# Designing a minibinder against a DUF892 family protein

A methionine lies among the charged side chains of a helical surface on the target, a DUF892 family protein. Facing it is a helical minibinder of 67 residues. Every outcome here is a prediction drawn from computed structures of the pair, and nothing has been measured.

Target sequence: MDANLINPANSEVIKEHFVHHLNRIYFGKRYLQKHLPDLNKLSSFKKLKQGLDETWEDVNKQVKRIEKIYDLIDAQPAKENCVPIITVFKDAFEPQEYGLQSTLLNDIDIILYLQLLEHINMTSYRMLKILAANMGKTEVEQLLLESFDESSDNDKLFVMIADEYVQLRHNN

Starting binder: MDFERMTMSELIDVVARAYAASDRGDPAASGITPDERRDARRVLFRRTKGEEELSAVIAAINRLARR

Predicted complex (target, then binder):
Amino acid sequence: MDANLINPANSEVIKEHFVHHLNRIYFGKRYLQKHLPDLNKLSSFKKLKQGLDETWEDVNKQVKRIEKIYDLIDAQPAKENCVPIITVFKDAFEPQEYGLQSTLLNDIDIILYLQLLEHINMTSYRMLKILAANMGKTEVEQLLLESFDESSDNDKLFVMIADEYVQLRHNN
Amino acid sequence: MDFERMTMSELIDVVARAYAASDRGDPAASGITPDERRDARRVLFRRTKGEEELSAVIAAINRLARR
Repeated sequence: MDANLINPANSEVIKEHFVHHLNRIYFGKRYLQKHLPDLNKLSSFKKLKQGLDETWEDVNKQVKRIEKIYDLIDAQPAKENCVPIITVFKDAFEPQEYGLQSTLLNDIDIILYLQLLEHINMTSYRMLKILAANMGKTEVEQLLLESFDESSDNDKLFVMIADEYVQLRHNN
Repeated sequence: MDFERMTMSELIDVVARAYAASDRGDPAASGITPDERRDARRVLFRRTKGEEELSAVIAAINRLARR
């Protein structure tokens, strides 16, 4: 008797968890892909606008990698609203509330929430990599690692931007 | 350009020069493209271990870029 036939549900359960968490980050990334340019319009700090453009390019690459992952595991995106990224973004940046704040506070708030979003991304990619390893999907693991590395770089970039922003205000 | 072969000090200088040129409105003066600046930064940040080293690296970049 094949051991897999004795307990066949375990590999399907792992795949179901993987797809569920992949859907969450996929829809979150699609939301950021659409809305990061709007956030760029709110910033008055040149270095932050450049960082937002670079982050947007990374989001585009990550969306393509996630779509390749769906193909590699023979799965499809599910249309559901399980997106921590969307919730954080909407809570922080609702246009009517945000437009009432000063431009100085807007830039530092933007930086703070972008770092929070990158940590959500890093956590999601790390968990997905653990699940992919248990599925024996080496190419999927590599794609998730590349996306994790991009998110980690963007987080550090925002630290660099914040440091400059604060230093310019301090030296006045 | 092969940023993986550069030392940390060389990478800090390349990244700082690229940001300084961009801040002056002349990004071409740095001798690298915006994509190359990003690649150099990624190599540098990947090699940076821990919050203390990251803070020192960022401070060095920002200080050199302001000169």

Edits are always to the binder. Each mutant is made from, and compared with, the best design so far, called the incumbent.

## 1. Arg42Tyr

Q: What does Arg42Tyr, in helix 2, do?

A: It ranks far worse, and the model cannot place it reliably. Arg42 forms salt bridges with the target's Asp58 and Asp153. Neutral tyrosine cannot pair with those acids in the same way, which probably contributes.

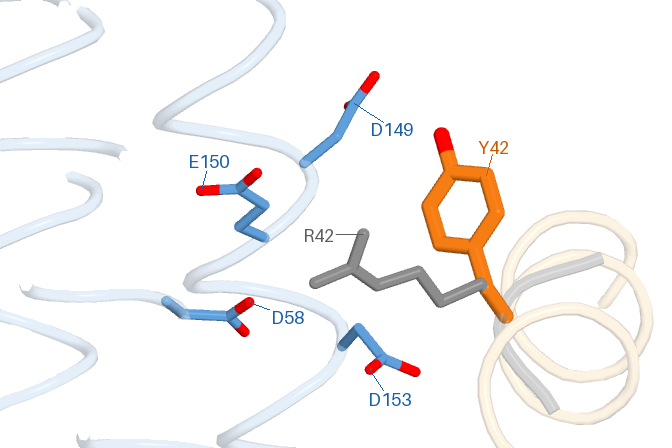
Arg42Tyr overlaid on the earlier pose near Asp58 and Asp153, with the old side chain gray, the new one orange and target residues blue. Dashes in these pictures mark polar contacts in a single prediction; a bond that most other predictions lack is treated as absent in the text.

## 2. Arg38Lys

Q: How does Arg38Lys, one turn earlier, compare?

A: By the model, it is much less likely to bind. Arg38 lies against the target's Glu54 and pairs with Glu57 and Asp58. Lysine keeps the charge but lacks arginine's broad, flat tip, though with no trustworthy pose that explanation is tentative.

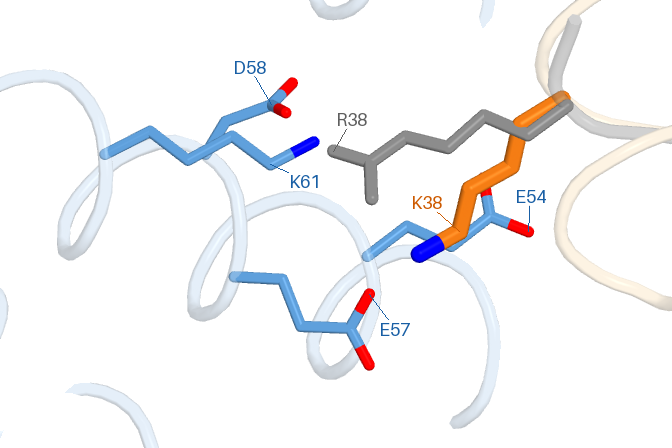
Arg38Lys overlaid on the earlier pose, with target Glu54, Glu57 and Asp58.

## 3. Phe45Tyr

Q: What follows when Phe45Tyr adds a hydroxyl in helix 2?

A: Predicted binding is greatly diminished, and the pose becomes uncertain. Phe45 rests against the target's Lys156 and Met160, and its backbone hydrogen-bonds to Lys156. A polar ring tip may be hard to accommodate there.

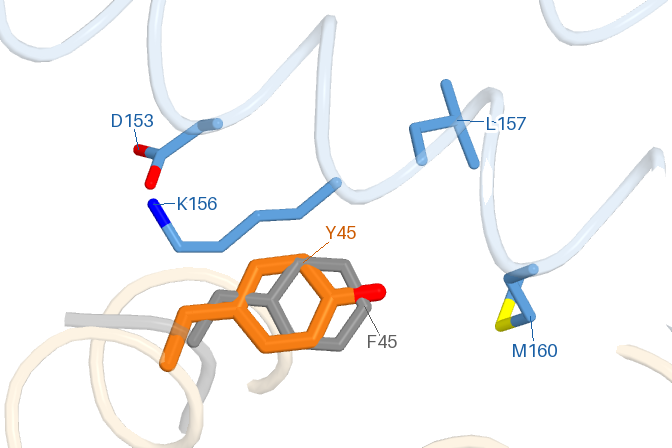
Phe45Tyr with target Lys156, Leu157 and Met160.

## 4. Arg38Phe

Q: How does an aromatic ring fare in Arg38Phe?

A: This mutant ranks far worse, with no dependable pose. Phenylalanine offers a flat surface, but it cannot replace arginine's salt bridges to the target's Glu57 and Asp58.

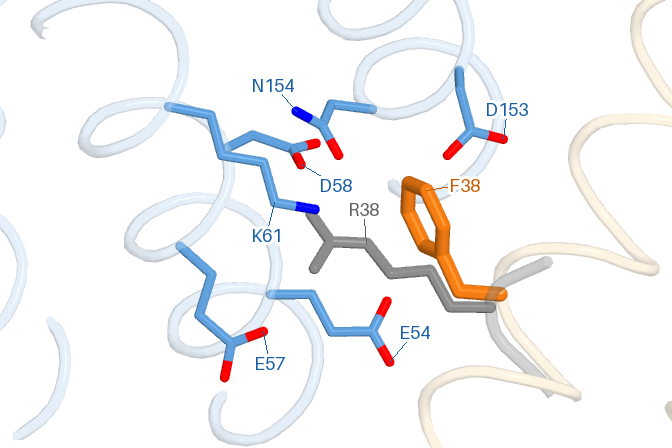
Arg38Phe overlaid on the earlier pose, with target Glu54, Glu57 and Asp58.

## 5. Arg41Lys

Q: What is the effect of Arg41Lys in helix 2?

A: Binding is much less likely, by the model, which finds no convincing arrangement. Arg41 bridges the target's Glu54 and Asp153 while lying against Leu157. Positive charge alone seems insufficient, so arginine's reach and shape may matter too.

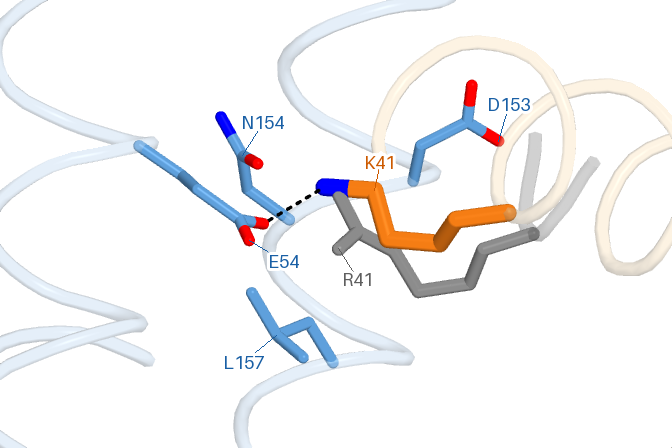
Arg41Lys with target Glu54, Asp153 and Leu157.

## 6. Arg41Tyr and Leu54Ile

Q: What happens with Arg41Tyr in helix 2 plus Leu54Ile in helix 3?

A: The pair ranks far worse and cannot be placed with confidence. Tyrosine removes the charge facing the target's Glu54 and Asp153, while isoleucine reshapes a side chain that touches Lys156. Their effects cannot be separated.

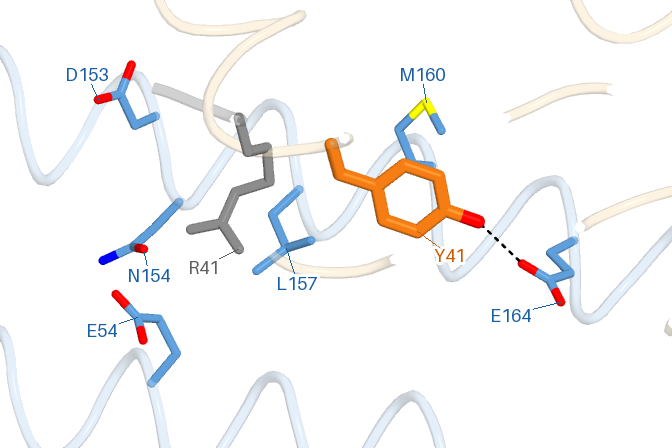
Arg41Tyr with target Glu54, Asp153, Leu157 and Met160.

## 7. Ser22Thr and Arg38Ile

Q: How do Ser22Thr in helix 1 and Arg38Ile perform together?

A: They are predicted to diminish binding. Thr22 touches the target's Gln50 but loses serine's hydrogen bonds to Gln50 and Lys46. Ile38 still meets Glu54, without the salt bridges to Glu57 and Asp58. Either loss could contribute.

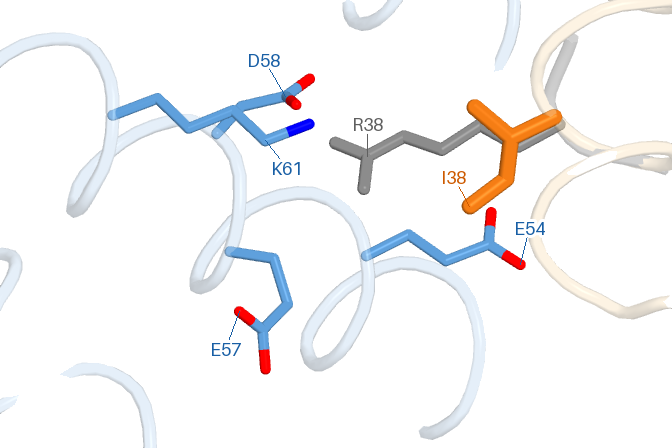
Arg38Ile with target Glu54, Glu57 and Asp58.

## 8. Ile58Met

Q: What does Ile58Met change in helix 3?

A: The mutant ranks worse. Ile58 nestles against the target's Val159, Met160 and Asp163, whereas Met58 meets Glu141 and Gln142 in a shifted pose. The binder also loses Ser22's hydrogen bond to Gln50, Arg41's salt bridge to Asp153 and Phe45's backbone bond to Lys156. Compact, branched isoleucine may seat the helix better than flexible methionine.

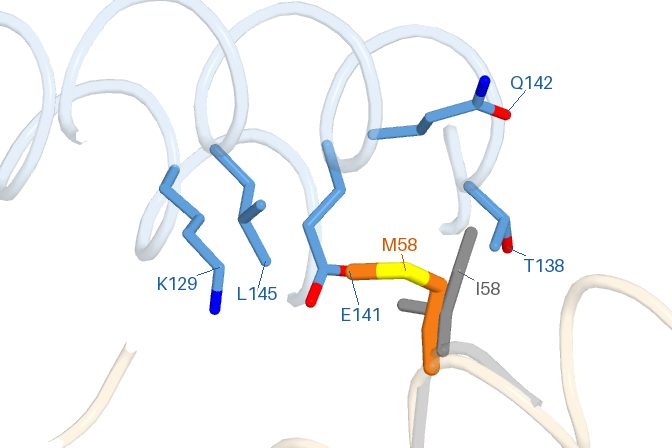
Ile58Met with the old binder overlaid on the new pose, near target Glu141 and Gln142.

## 9. Arg41His

Q: Where does Arg41His rank?

A: It ranks far worse, and its placement is unresolved. Histidine is shorter than arginine and mostly uncharged at neutral pH, so it is probably ill suited to linking the target's Glu54 and Asp153.

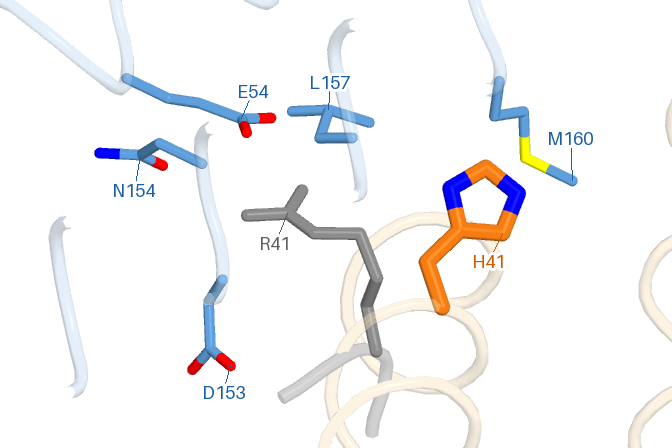
Arg41His with target Glu54, Asp153 and Leu157.

## 10. Asp23Arg

Q: What comes of reversing a charge in helix 1 with Asp23Arg?

A: Predicted binding is about the same, so the incumbent stays. Asp23 pairs with the target's Lys47 but also sits near the negative Glu164. Arg23 only grazes Lys46, and the binder's Asn62 gains a hydrogen bond to Lys47. These changes may cancel out.

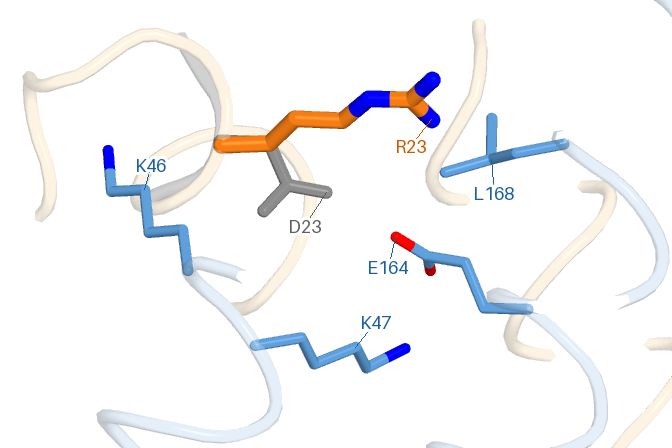
Asp23Arg with target Lys46, Lys47 and Glu164.

## 11. Leu44Ala

Q: What does trimming a helix 2 side chain with Leu44Ala do?

A: It ranks better and becomes the incumbent. Neither leucine nor alanine keeps contact with the target, so the effect looks indirect, perhaps a resettling of the helix. The binder's Arg41 gains contact with Met160, and Arg42 a hydrogen bond to Asn154. Meanwhile Arg41 loses its salt bridge to Asp153, and Phe45 its backbone bond to Lys156.

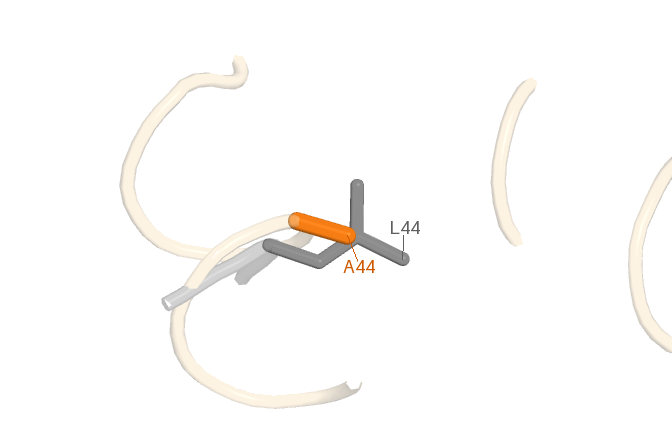
Leu44Ala, with no target residue near enough to draw.

## 12. Phe45Tyr

Q: How does Phe45Tyr fare with Ala44 beside it?

A: It is predicted to diminish binding sharply, again leaving the pose in doubt. The incumbent's Phe45 still lies against the target's Lys156 and Met160. The same result in both backgrounds suggests that this spot favors a wholly nonpolar ring.

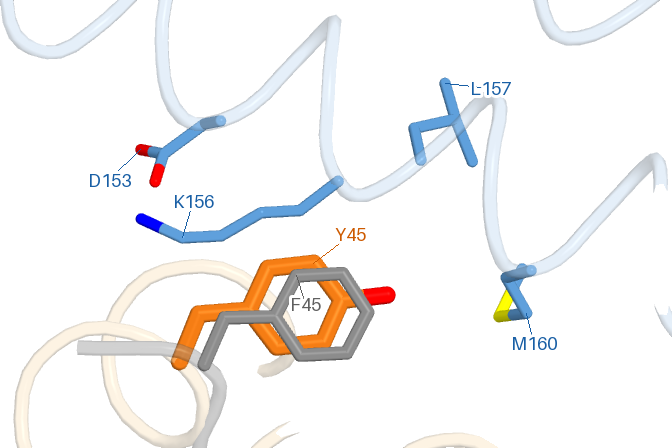
Phe45Tyr with target Asp153, Lys156 and Met160.

## 13. Ala65Ser

Q: What about Ala65Ser, near the end of helix 3?

A: By the model, this mutant is more likely to bind, and the edit is carried forward. Ala65 has no lasting target contact, and Ser65 merely brushes Lys47. The binder's Arg66 gains a salt bridge to Glu164, and Asp23 no longer sits close to that acid. Those nearby changes may matter more than serine's own contact.

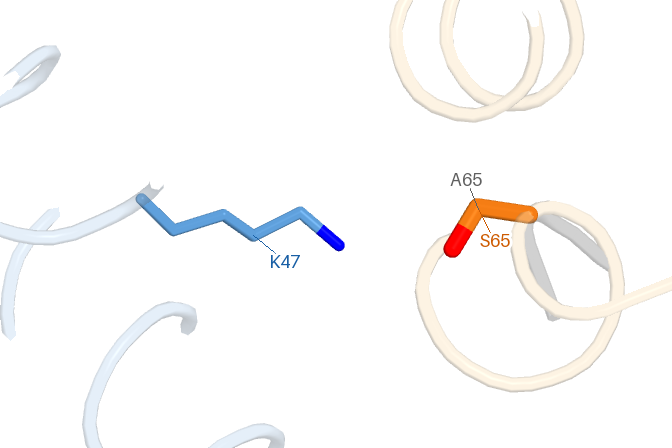
Ala65Ser with target Lys47.

## 14. Arg42Ala

Q: What results from shortening a side chain with Arg42Ala?

A: The mutant ranks worse. Ala42 hardly reaches the target's Asp153, giving up arginine's salt bridges to Asp58 and Asp153 and its hydrogen bond to Asn154. The binder's Arg38 and Arg41 pick up Asp58 and Asp153, respectively, but Arg46 loses Asp153, and Asp23 is again near Glu164. Neighboring arginines apparently cannot fully compensate.

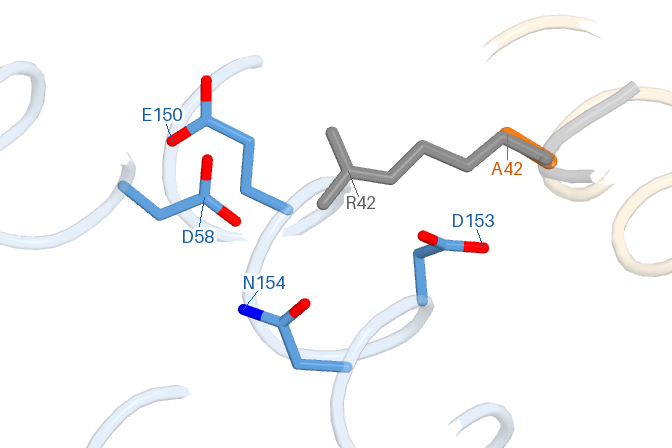
Arg42Ala with target Asp58, Asp153 and Asn154.

## 15. Arg46Tyr

Q: How does Arg46Tyr, further along helix 2, compare?

A: Binding is less likely, by the model. A salt bridge to the target's Asp153 gives way to a hydrogen bond with the backbone of Asp149, and the binder's Arg41 loses contact with Met160. A neutral donor seems a poorer match for this acidic patch.

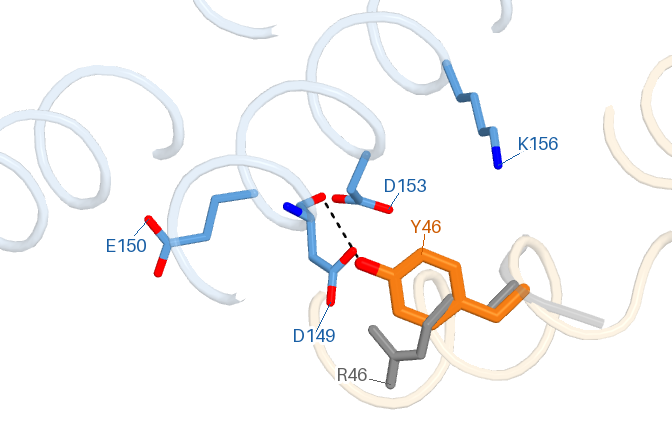
Arg46Tyr with target Asp149 and Asp153.

## 16. Leu64Ile

Q: What is the effect of Leu64Ile in helix 3?

A: It ranks about level with the incumbent and is not kept. Neither side chain engages the target consistently, and both are similar in size and nonpolar, which fits the neutral result.

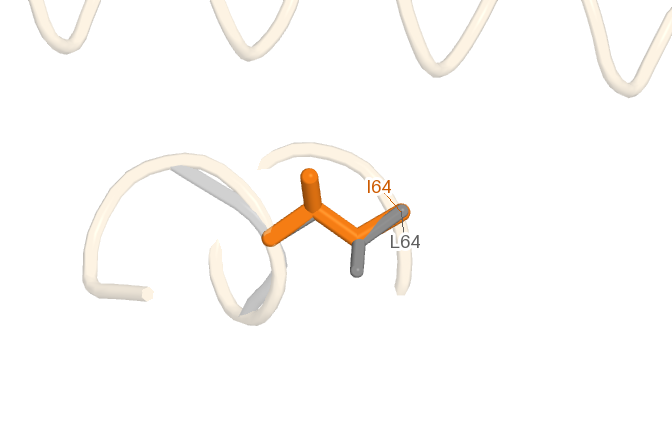
Leu64Ile, with no target residue within drawing range.

## 17. Ala16Gly and Ser22Asp

Q: What do Ala16Gly and Ser22Asp do together in helix 1?

A: They are predicted to boost binding, giving a new incumbent. Position 16 has no stable target contact either way. Asp22 retains serine's hydrogen bonds to the target's Lys46 and Gln50 and adds a salt bridge to Lys46. Elsewhere, the binder's Arg37 loses its pairing with Glu54, and Asp23 returns to the vicinity of Glu164. The new charge pair is a plausible cause, but neither edit is tested alone.

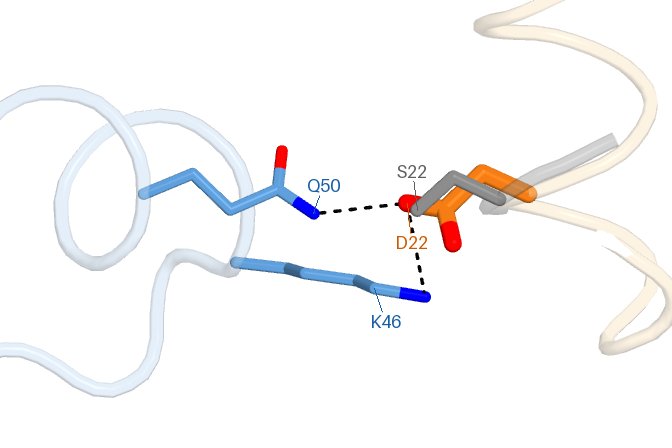
Ser22Asp with target Lys46 and Gln50.

## 18. Arg41His

Q: How does Arg41His behave in this background?

A: It ranks far worse. His41 keeps arginine's contacts with the target's Leu157 and Met160 but loses the salt bridge to Glu54. The binder's Arg37 takes up Glu54 and Asp23 moves clear of Glu164, yet neither rescues the mutant. Together with the lysine result, this suggests that position 41 needs arginine's combination of charge and shape.

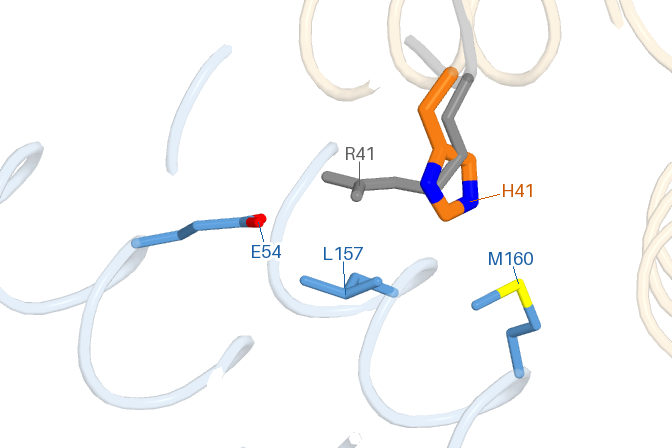
Arg41His with target Glu54, Leu157 and Met160.

## 19. Asn62Val

Q: What happens with Asn62Val in helix 3?

A: Predicted binding is essentially unchanged, and the incumbent stands. Val62 still touches the target's Glu164 but lacks asparagine's hydrogen bonds to Asp163 and the backbone of Met160. Those bonds may add little, since water can satisfy the same groups.

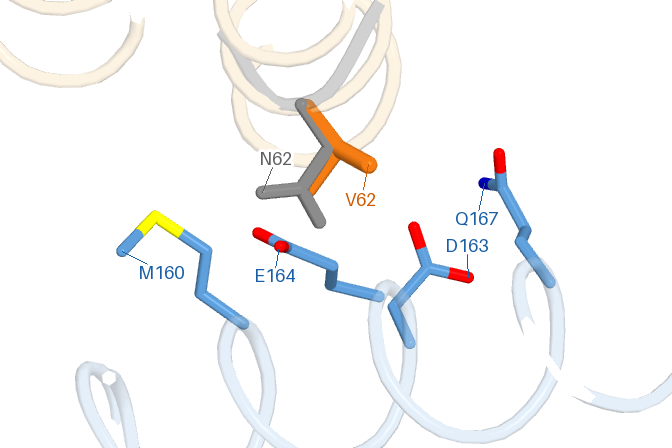
Asn62Val with target Met160, Asp163 and Glu164.

## The resulting design

The best design overall carries Ala16Gly, Ser22Asp, Leu44Ala and Ala65Ser. It ranks far better than the start, and its interface is predicted with confidence.

Final binder: MDFERMTMSELIDVVGRAYAADDRGDPAASGITPDERRDARRVAFRRTKGEEELSAVIAAINRLSRR

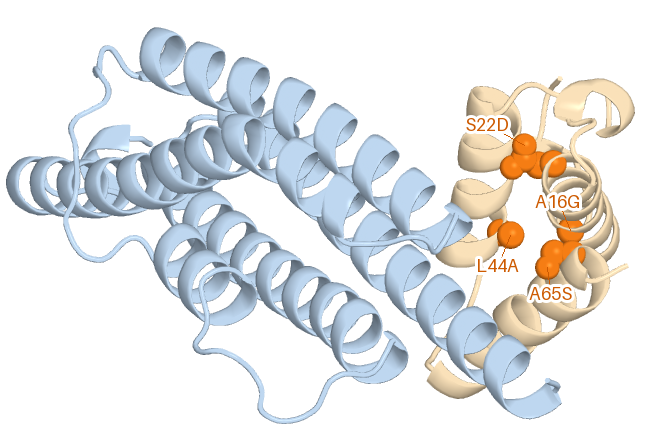
The whole final complex, with the target pale blue, the binder pale orange and side chains that differ from the start as orange spheres.

## What this target wants

The predictions favor arginines at binder positions 38, 41, 42 and 46, facing the target's Glu54, Glu57, Asp58 and Asp153. They also favor nonpolar side chains around the target's Met160, particularly Phe45 and Ile58, with Tyr19 also touching it.

At position 22, aspartate suits the target's Lys46 and Gln50, although its predicted benefit comes together with Gly16. Away from the main contacts, the model prefers Ala44 and Ser65, while positions 23, 62 and 64 tolerate the replacements tried.

The predictions argue against replacing those helix 2 arginines, even with lysine at 38 or 41, against adding a hydroxyl to Phe45, and against exchanging branched Ile58 for methionine.